# Mutating a minibinder against an acidic leucine-rich nuclear phosphoprotein

The target is a member of the acidic leucine-rich nuclear phosphoprotein 32 family.

Target: MEMKKRISLELRNRSPAEVRELVVDSCRSADGEVEGVTEEFSALEVLSMVNVGLGSLAKLPALPKLRKLEVSDNSISGGLDALAEKCPNLSYLNLSGNHIKELSSLQPLVEDDDAPAQGEKRKRDADDEGDDDDDE

Starting binder: SEEERKIEELLEFYREEFPELYEKYKRLVERYRGNEEFQEMVRRFVEQLRRGENPLALHAQMLVFFNYLRRNQ

Modelled complex:
Amino acid sequence: MEMKKRISLELRNRSPAEVRELVVDSCRSADGEVEGVTEEFSALEVLSMVNVGLGSLAKLPALPKLRKLEVSDNSISGGLDALAEKCPNLSYLNLSGNHIKELSSLQPLVEDDDAPAQGEKRKRDADDEGDDDDDE
Amino acid sequence: SEEERKIEELLEFYREEFPELYEKYKRLVERYRGNEEFQEMVRRFVEQLRRGENPLALHAQMLVFFNYLRRNQ
């Protein structure tokens, strides 16, 4: 079954804005892109597209409440850029069984943690040896 | 314990595959080791690691998770 049609069936009479969980596993993406998932899914928290023939996540829309993304067993090789910006609340990503080839688009996701903890050092290092698992 | 053994596997992965990130990820592990969501993430990570999952996919999944933890701490 095509992905856009599967999504339509899962919606039934609901608007996309009412849907918190969308599971469309084992349907088929026509061109290896995310199709039928739009920014109208403004309340979506869980999206599962396992084994649907995806090659890329480049067309994934901004989903402000998405917390969990299951995309295992696809052929995804890229398009992971901006996941942090498009899905700022994403806590769980499953990329198992894909073909990821690049990570340059993901490096910004942890740069804040890479900053030396100026507060940490200022708080402890100068005075107490600053071993600093003590962040705040 | 089982959870500490899995954490050691995660850290060994970073030491071998992404040595530039090892010290940073070691600190993150120490900060969050008691967190239940982190313990679950480590279990999934190690399961995939043991199956020979692509190192880039493993790192991407962990990166997303730590970014979430930082925002919601």
């Amino acid at each position: 079954m095509e992905m856009k049609k599967r999504i339509s069936l899962e919606l039934r009479n609901r608007s996309p804005a009412e849907v918190r969980e969308l599971v469309v596993d084992s349907c088929r993406s026509a061109d290896g892109e995310v199709e039928g998932v739009t920014e109208e899914f403004s309340a979506l928290e869980v999206l599962s597209m396992v084994n649907v023939g995806l090659g890329s996540l480049a067309k994934l829309p901004a989903l402000p409440k998405l917390r969990k993304l299951e995309v295992s067993d696809n052929s995804i090789s890229g398009g992971l850029d901006a996941l942090a910006e498009k899905c700022p609340n994403l806590s769980y990503l499953n990329l198992s069984g894909n073909h990821i080839k690049e990570l340059s688009s993901l490096q910004p996701l942890v740069e804040d943690d890479d900053a030396p903890a100026q507060g940490e050092k200022r708080k402890r290092d100068a005075d107490d040896e600053g071993d600093d698992d003590d962040d705040e | 314990s089982e959870e500490e053994r899995k954490i050691e596997e995660l850290l060994e992965f970073y030491r071998e595959e992404f040595p530039e990130l090892y010290e940073k990820y070691k600190r993150l592990v120490e900060r969050y080791r008691g967190n239940e969501e982190f313990q679950e993430m480590v279990r999934r990570f190690v399961e995939q690691l043991r199956r020979g999952e692509n190192p880039l996919a493993l790192h991407a999944q962990m990166l997303v998770f730590f970014n979430y933890l930082r925002r919601n701490q």

All structures and binding changes here are computed predictions, not laboratory measurements.

## L28R and V64T

The starting binder is our first reference. Its L28, in helix 2, has no steady target contact, while V64, in helix 4, rests against target L90, S91 and L93. Is this pair harmful or helpful to the complex?

Prediction: Helpful. This mutant becomes the reference.

The binder shifts, R28 forms a salt bridge with target D113, and the similarly sized T64 keeps valine's partners. Either mutation could be responsible.

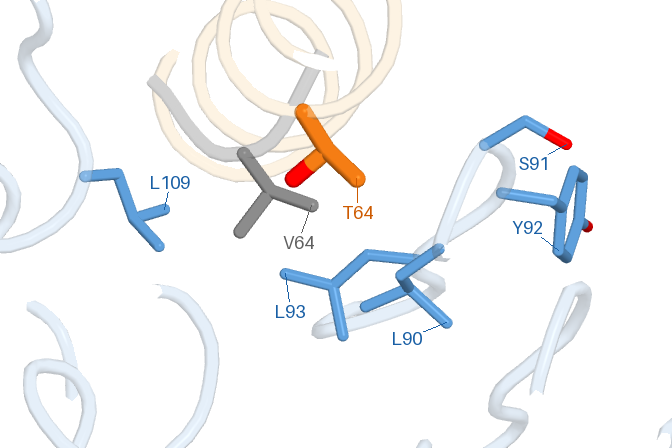
V64T beside target L90, S91 and L93, with the old side chain gray, the new one orange and target residues blue. Each close-up shows one of several predicted models, with close polar atoms joined by dashes; the discussion ignores those that don't recur across predictions.

## R28H and Q48M

Binder R28 pairs with target D113, and Q48, in helix 3, grazes target Y92. Are these gain-of-affinity mutations?

Prediction: No, modelled affinity falls.

H28 only brushes target D113, and M48 skims target N94 and S96. Histidine, shorter and mostly neutral, gives up the salt bridge, though the cost could equally come from Q48M.

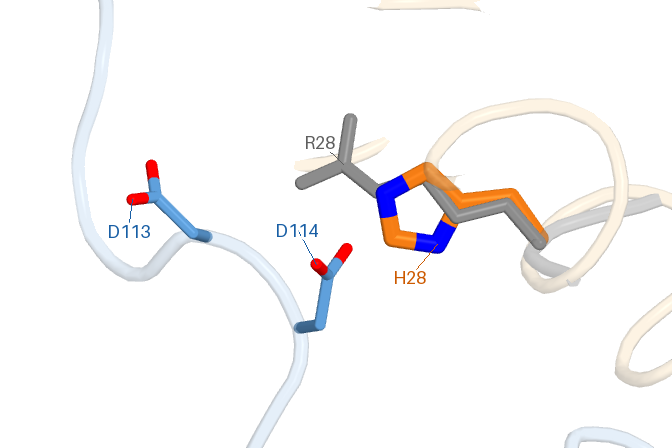
R28H near target D113 and D114, with the old binder overlaid on the new pose.

## E20H and L21K

In binder helix 2, L21 leans on target L103, which E20 just reaches. Does this mutant bind more tightly or more loosely than the reference?

Prediction: More loosely.

H20 has no lasting contact, and K21 still meets target L103. A charge beside that hydrophobic side chain may be unfavorable.

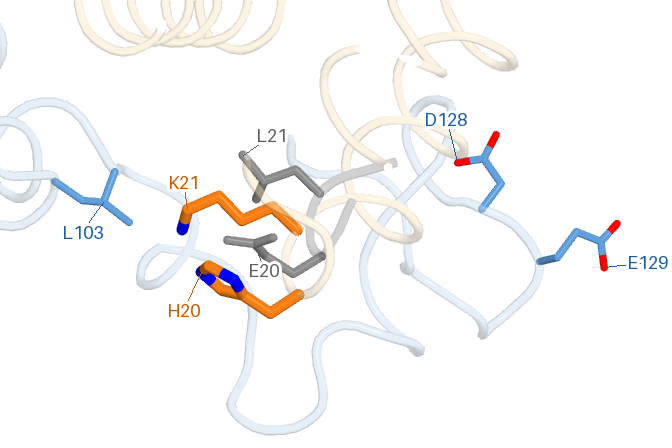
L21K and E20H with target L103, D128 and E129.

## V29I and A57V

Binder V29, in helix 2, has no regular partner, and A57, in helix 4, lightly touches target L95 and S96. After these mutations, does the binder bind more or less avidly?

Prediction: More avidly, it seems. Both mutations carry forward.

V57 nestles against target L95 and I100, and in the shifted pose binder N54 and Q61 gain hydrogen bonds to the target backbone. Valine plausibly fills a hydrophobic gap, though I29, still without steady contact, could contribute indirectly.

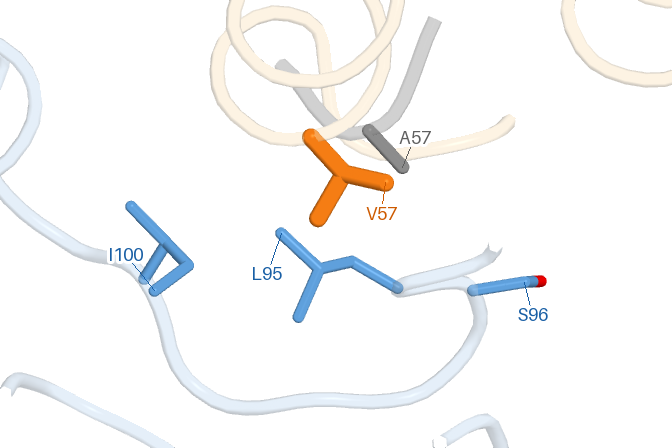
A57V beside target L95, S96 and I100.

## R28L, M41Q and F65L

Binder R28 now forms salt bridges with target D113 and D132. M41, in helix 3, has no steady contact, and F65, in helix 4, lies against target S91. Do these mutations harm or help the complex?

Prediction: They help. This mutant is the new reference.

Q41 hydrogen-bonds to the target's S91 backbone and meets its Y92, while L28 loses the salt bridges and L65 scarcely reaches S91. The glutamine's polar tip may outweigh those losses, but its effect isn't isolated. R28 is evidently dispensable here.

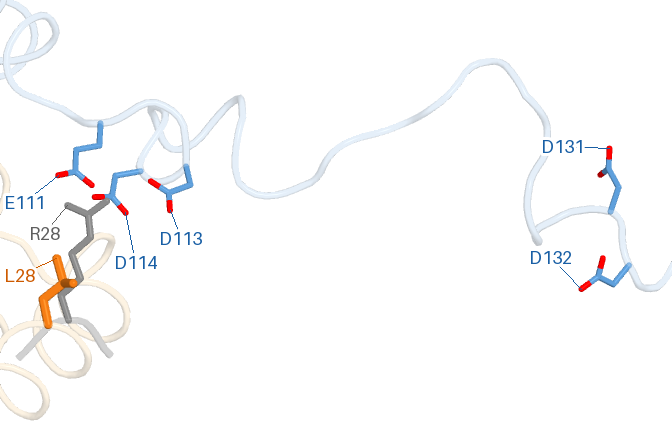
R28L with target E111, D113 and D132.

## F18I and E53R

Both positions sit in binder loops. F18 grazes target L103, while E53 hydrogen-bonds to target S96 and the G97 backbone. Does this pair raise affinity?

Prediction: No, computed affinity drops sharply.

I18 remains marginal, and R53 bonds only to target S96. The binder shifts, and its Q61 loses hold of target L93 and L95. Arginine's side chain cannot accept hydrogen bonds as glutamate's does, which may loosen this patch.

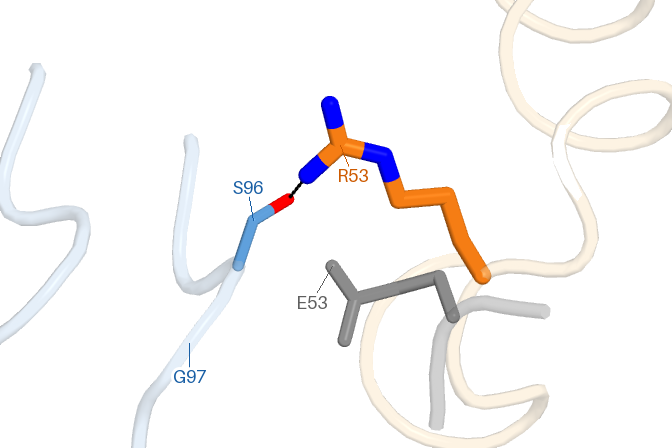
E53R beside target S96 and G97.

## K24L and Q41Y

Binder K24, in helix 2, brushes target V110, and Q41 engages target S91 and Y92. Is binding tighter or looser than in the reference?

Prediction: Looser.

L24 settles against target L109 in an altered pose, but Y41 merely skims target L93. The bulky ring probably cannot reproduce glutamine's hydrogen bond to the backbone.

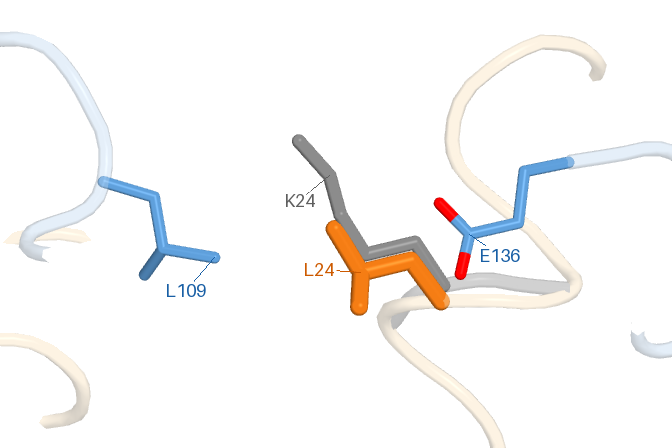
K24L with target L109 and E136, with the old binder overlaid on the new pose.

## L56P and L65R

In binder helix 4, L56 spans target I100, K101, E102, L103 and L106, while L65 grazes target S91. Does this mutant bind more or less avidly?

Prediction: Far less avidly, it seems.

R65 gains a hydrogen bond to the target's S91 backbone, but P56 retains only target I100. Proline likely covers too little of the hydrophobic patch and may reshape the helix.

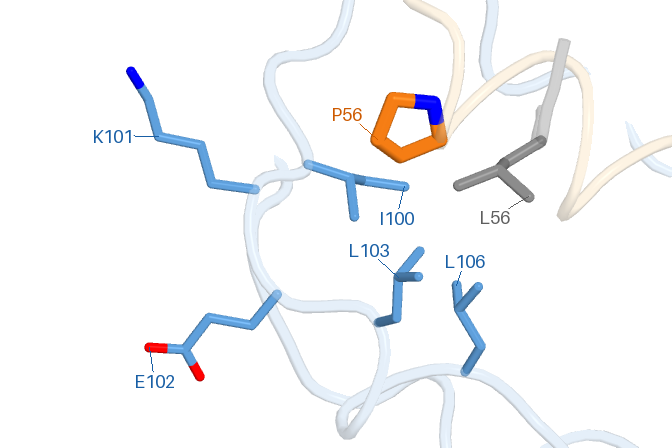
L56P among target I100, L103 and L106.

## R44H and T64I

Binder R44, in helix 3, lies along target Y92 and hydrogen-bonds to the L93 backbone. T64 touches target L90 and L93. Is this pair harmful or helpful?

Prediction: Harmful.

I64 additionally reaches target L83, A84 and L109, but H44 lacks the backbone bond, and binder Q41 and N67 lose theirs as the pose moves. Extra hydrophobic contact apparently fails to compensate.

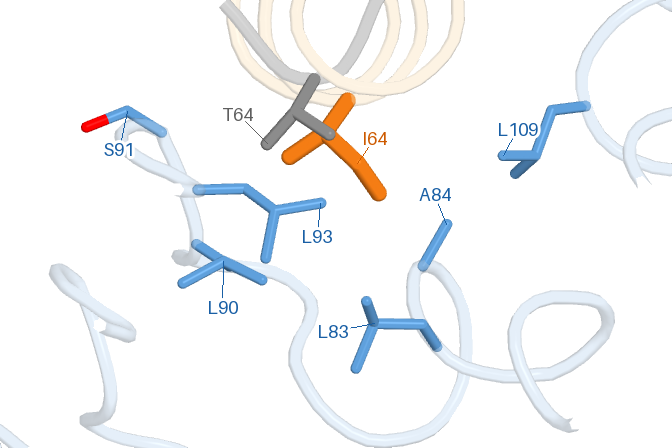
T64I among target L83, A84, L90, L93 and L109.

## E20D, E53Q and L56K

Binder E20 has no steady partner, E53 holds target S96 and G97, and L56 covers the patch around target I100. Do these mutations improve affinity?

Prediction: No, expected affinity is much lower.

D20 stays unengaged, and Q53 loses target G97. K56 bonds to the target's K101 backbone but abandons its L103 and L106. Weakening two neighboring anchors probably explains the drop.

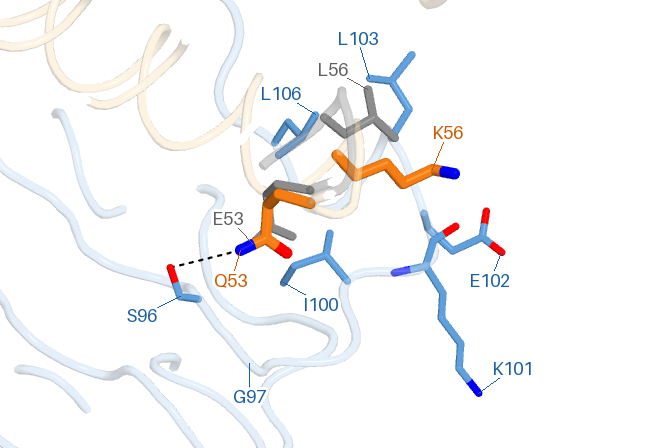
L56K and E53Q with target S96, G97, K101, L103 and L106.

## R44M and L56W

Binder R44 engages target Y92 and L93, and L56 reaches target L106 among others. Does this mutant hold on more tightly or more loosely?

Prediction: More loosely than the reference.

M44 touches target Y92 and N94, but its side chain cannot donate a hydrogen bond. W56 keeps leucine's partners except target L106, suggesting that shape matters as well as hydrophobicity.

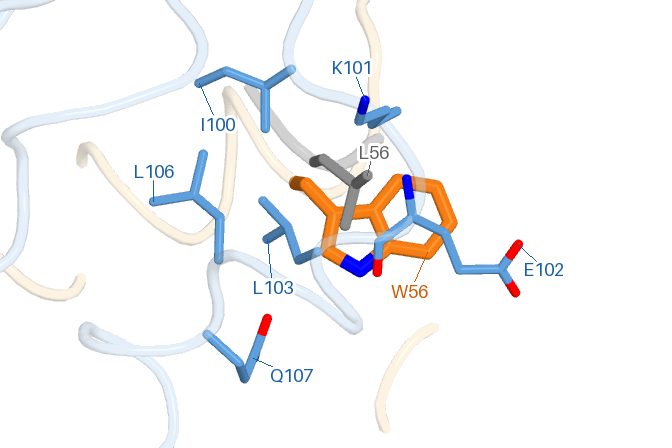
L56W among target I100, L103 and L106.

## E53A and N67V

Binder E53 bonds to target S96 and G97. N67, in helix 4, bonds to the target's L109 backbone and touches its E111. Is binding now more or less avid?

Prediction: Much less avid, apparently.

A53 has no steady contact, V67 meets target L109 without a hydrogen bond, and binder R70 loses its salt bridge to target E111. Removing both polar groups is the likely cause.

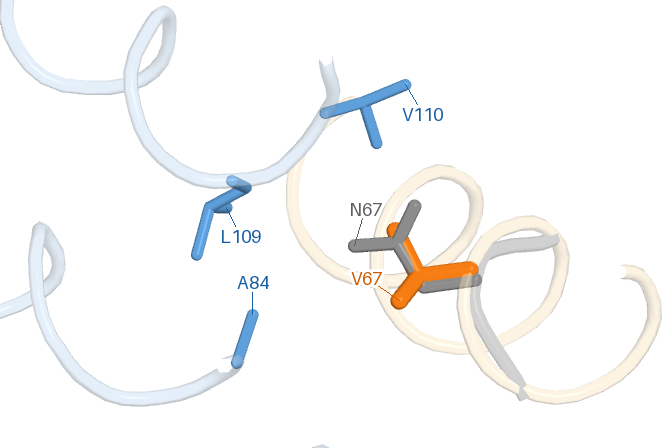
N67V near target A84, L109 and V110, with the old binder overlaid on the new pose.

## E37W and R44Y

In binder helix 3, E37 brushes target S91, and R44 contacts target Y92 and L93. Are two aromatic replacements harmful or helpful?

Prediction: Very harmful.

W37 rests on target S91 and Y44 hydrogen-bonds to target Y92, but binder positions 41 and 44 both lose their bonds to the target backbone. The rings may crowd out Q41.

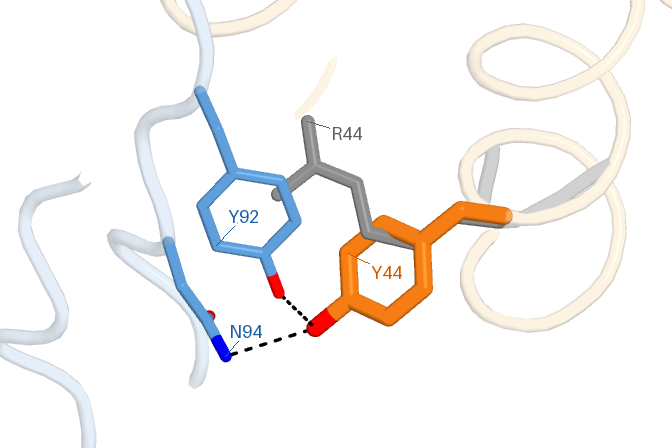
R44Y beside target Y92 and N94, with the old binder overlaid on the new pose.

## E20P, R44Y and L56K

Binder E20 is unengaged, R44 bonds to the target's L93 backbone, and L56 covers target I100, L103 and L106. Is this a gain-of-affinity combination?

Prediction: No, modelled affinity falls steeply.

Y44 bonds to target Y92 and N94 instead of L93, while K56 bonds to the target's K101 backbone and again misses its L106. The new bonds seem poor substitutes, and P20, still without a partner, may disturb helix 2.

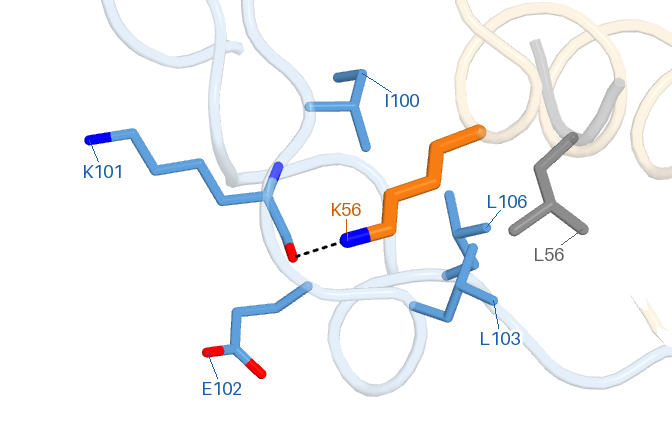
L56K among target I100, K101, L103 and L106.

## E37Q, L56N and N67V

Binder E37 skims target S91, L56 occupies the hydrophobic patch, and N67 bonds to the target's L109 backbone. Does this mutant bind more tightly or more loosely?

Prediction: More loosely, unfortunately.

Q37 and N56 gain hydrogen bonds to target S91 and the I100 backbone, respectively. However, N56 covers less of the patch and V67 loses the backbone bond, which probably outweighs the gains.

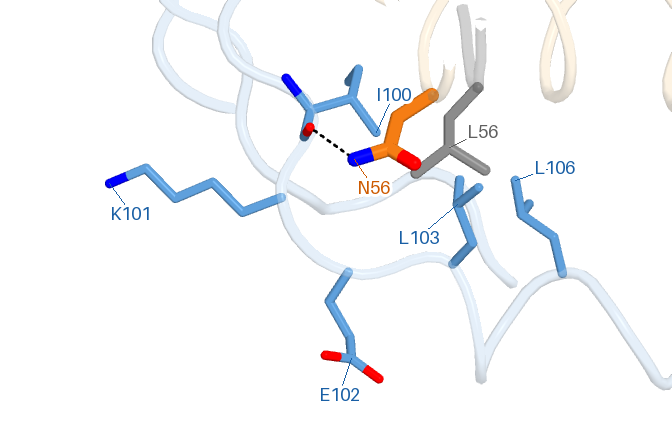
L56N among target I100, L103 and L106.

## Q61V and R70N

In binder helix 4, Q61 touches target L93 and bonds to the L95 backbone, while R70 forms salt bridges with target E111 and D113. Does the binder bind more or less avidly afterward?

Prediction: Less avidly, it seems.

V61 hardly reaches target L93, and N70 trades the salt bridges for a bond to the target's V110 backbone. Shorter reach and lost charge are plausible causes.

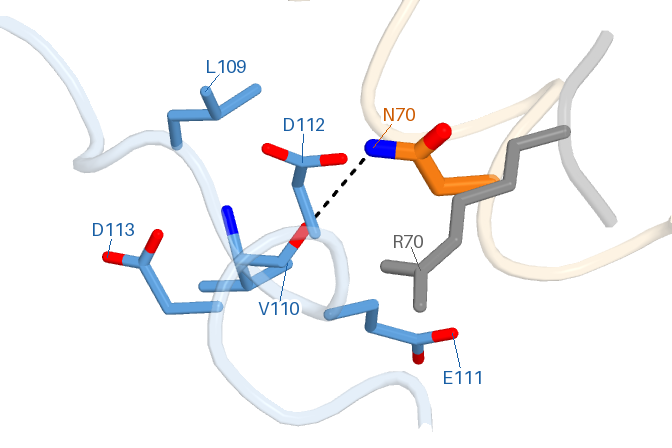
R70N near target V110, E111 and D113.

## What this target wants

The best design carries V29I, M41Q, A57V, T64 in place of valine and F65L, with position 28 back to leucine. It has a confidently modelled interface and is predicted to bind far better than the start.

Final binder: SEEERKIEELLEFYREEFPELYEKYKRLIERYRGNEEFQEQVRRFVEQLRRGENPLVLHAQMLTLFNYLRRNQ

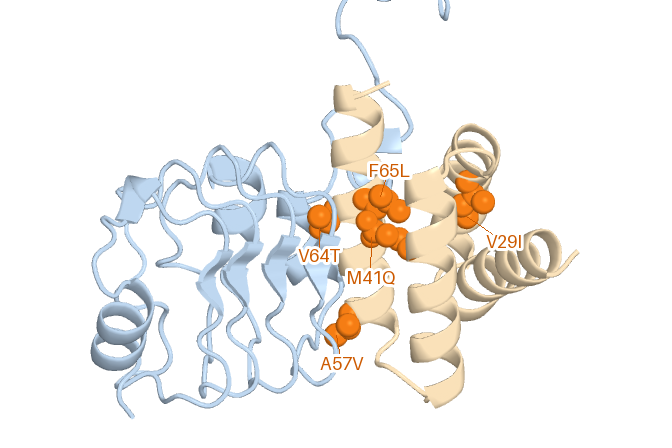
The final complex, with the target pale blue, the binder pale orange and side chains that differ from the start as orange spheres.

The predictions favor modestly sized side chains where binder helix 4 meets hydrophobic target residues: leucine at 56 against I100, L103 and L106, valine at 57 against L95, and threonine at 64 against L90 and L93.

Around these, they favor polar side chains that reach the target's backbone: binder Q41 to S91, R44 to L93, E53 to G97, Q61 to L95 and N67 to L109. Binder R70 supplies a positive charge for target E111 and D113.

They argue against aromatic rings at binder positions 41 and 44, against replacing E53 or L56, and against trading backbone hydrogen bonds for extra hydrophobic contact. Because every mutant combines mutations, these preferences for individual positions remain inferences.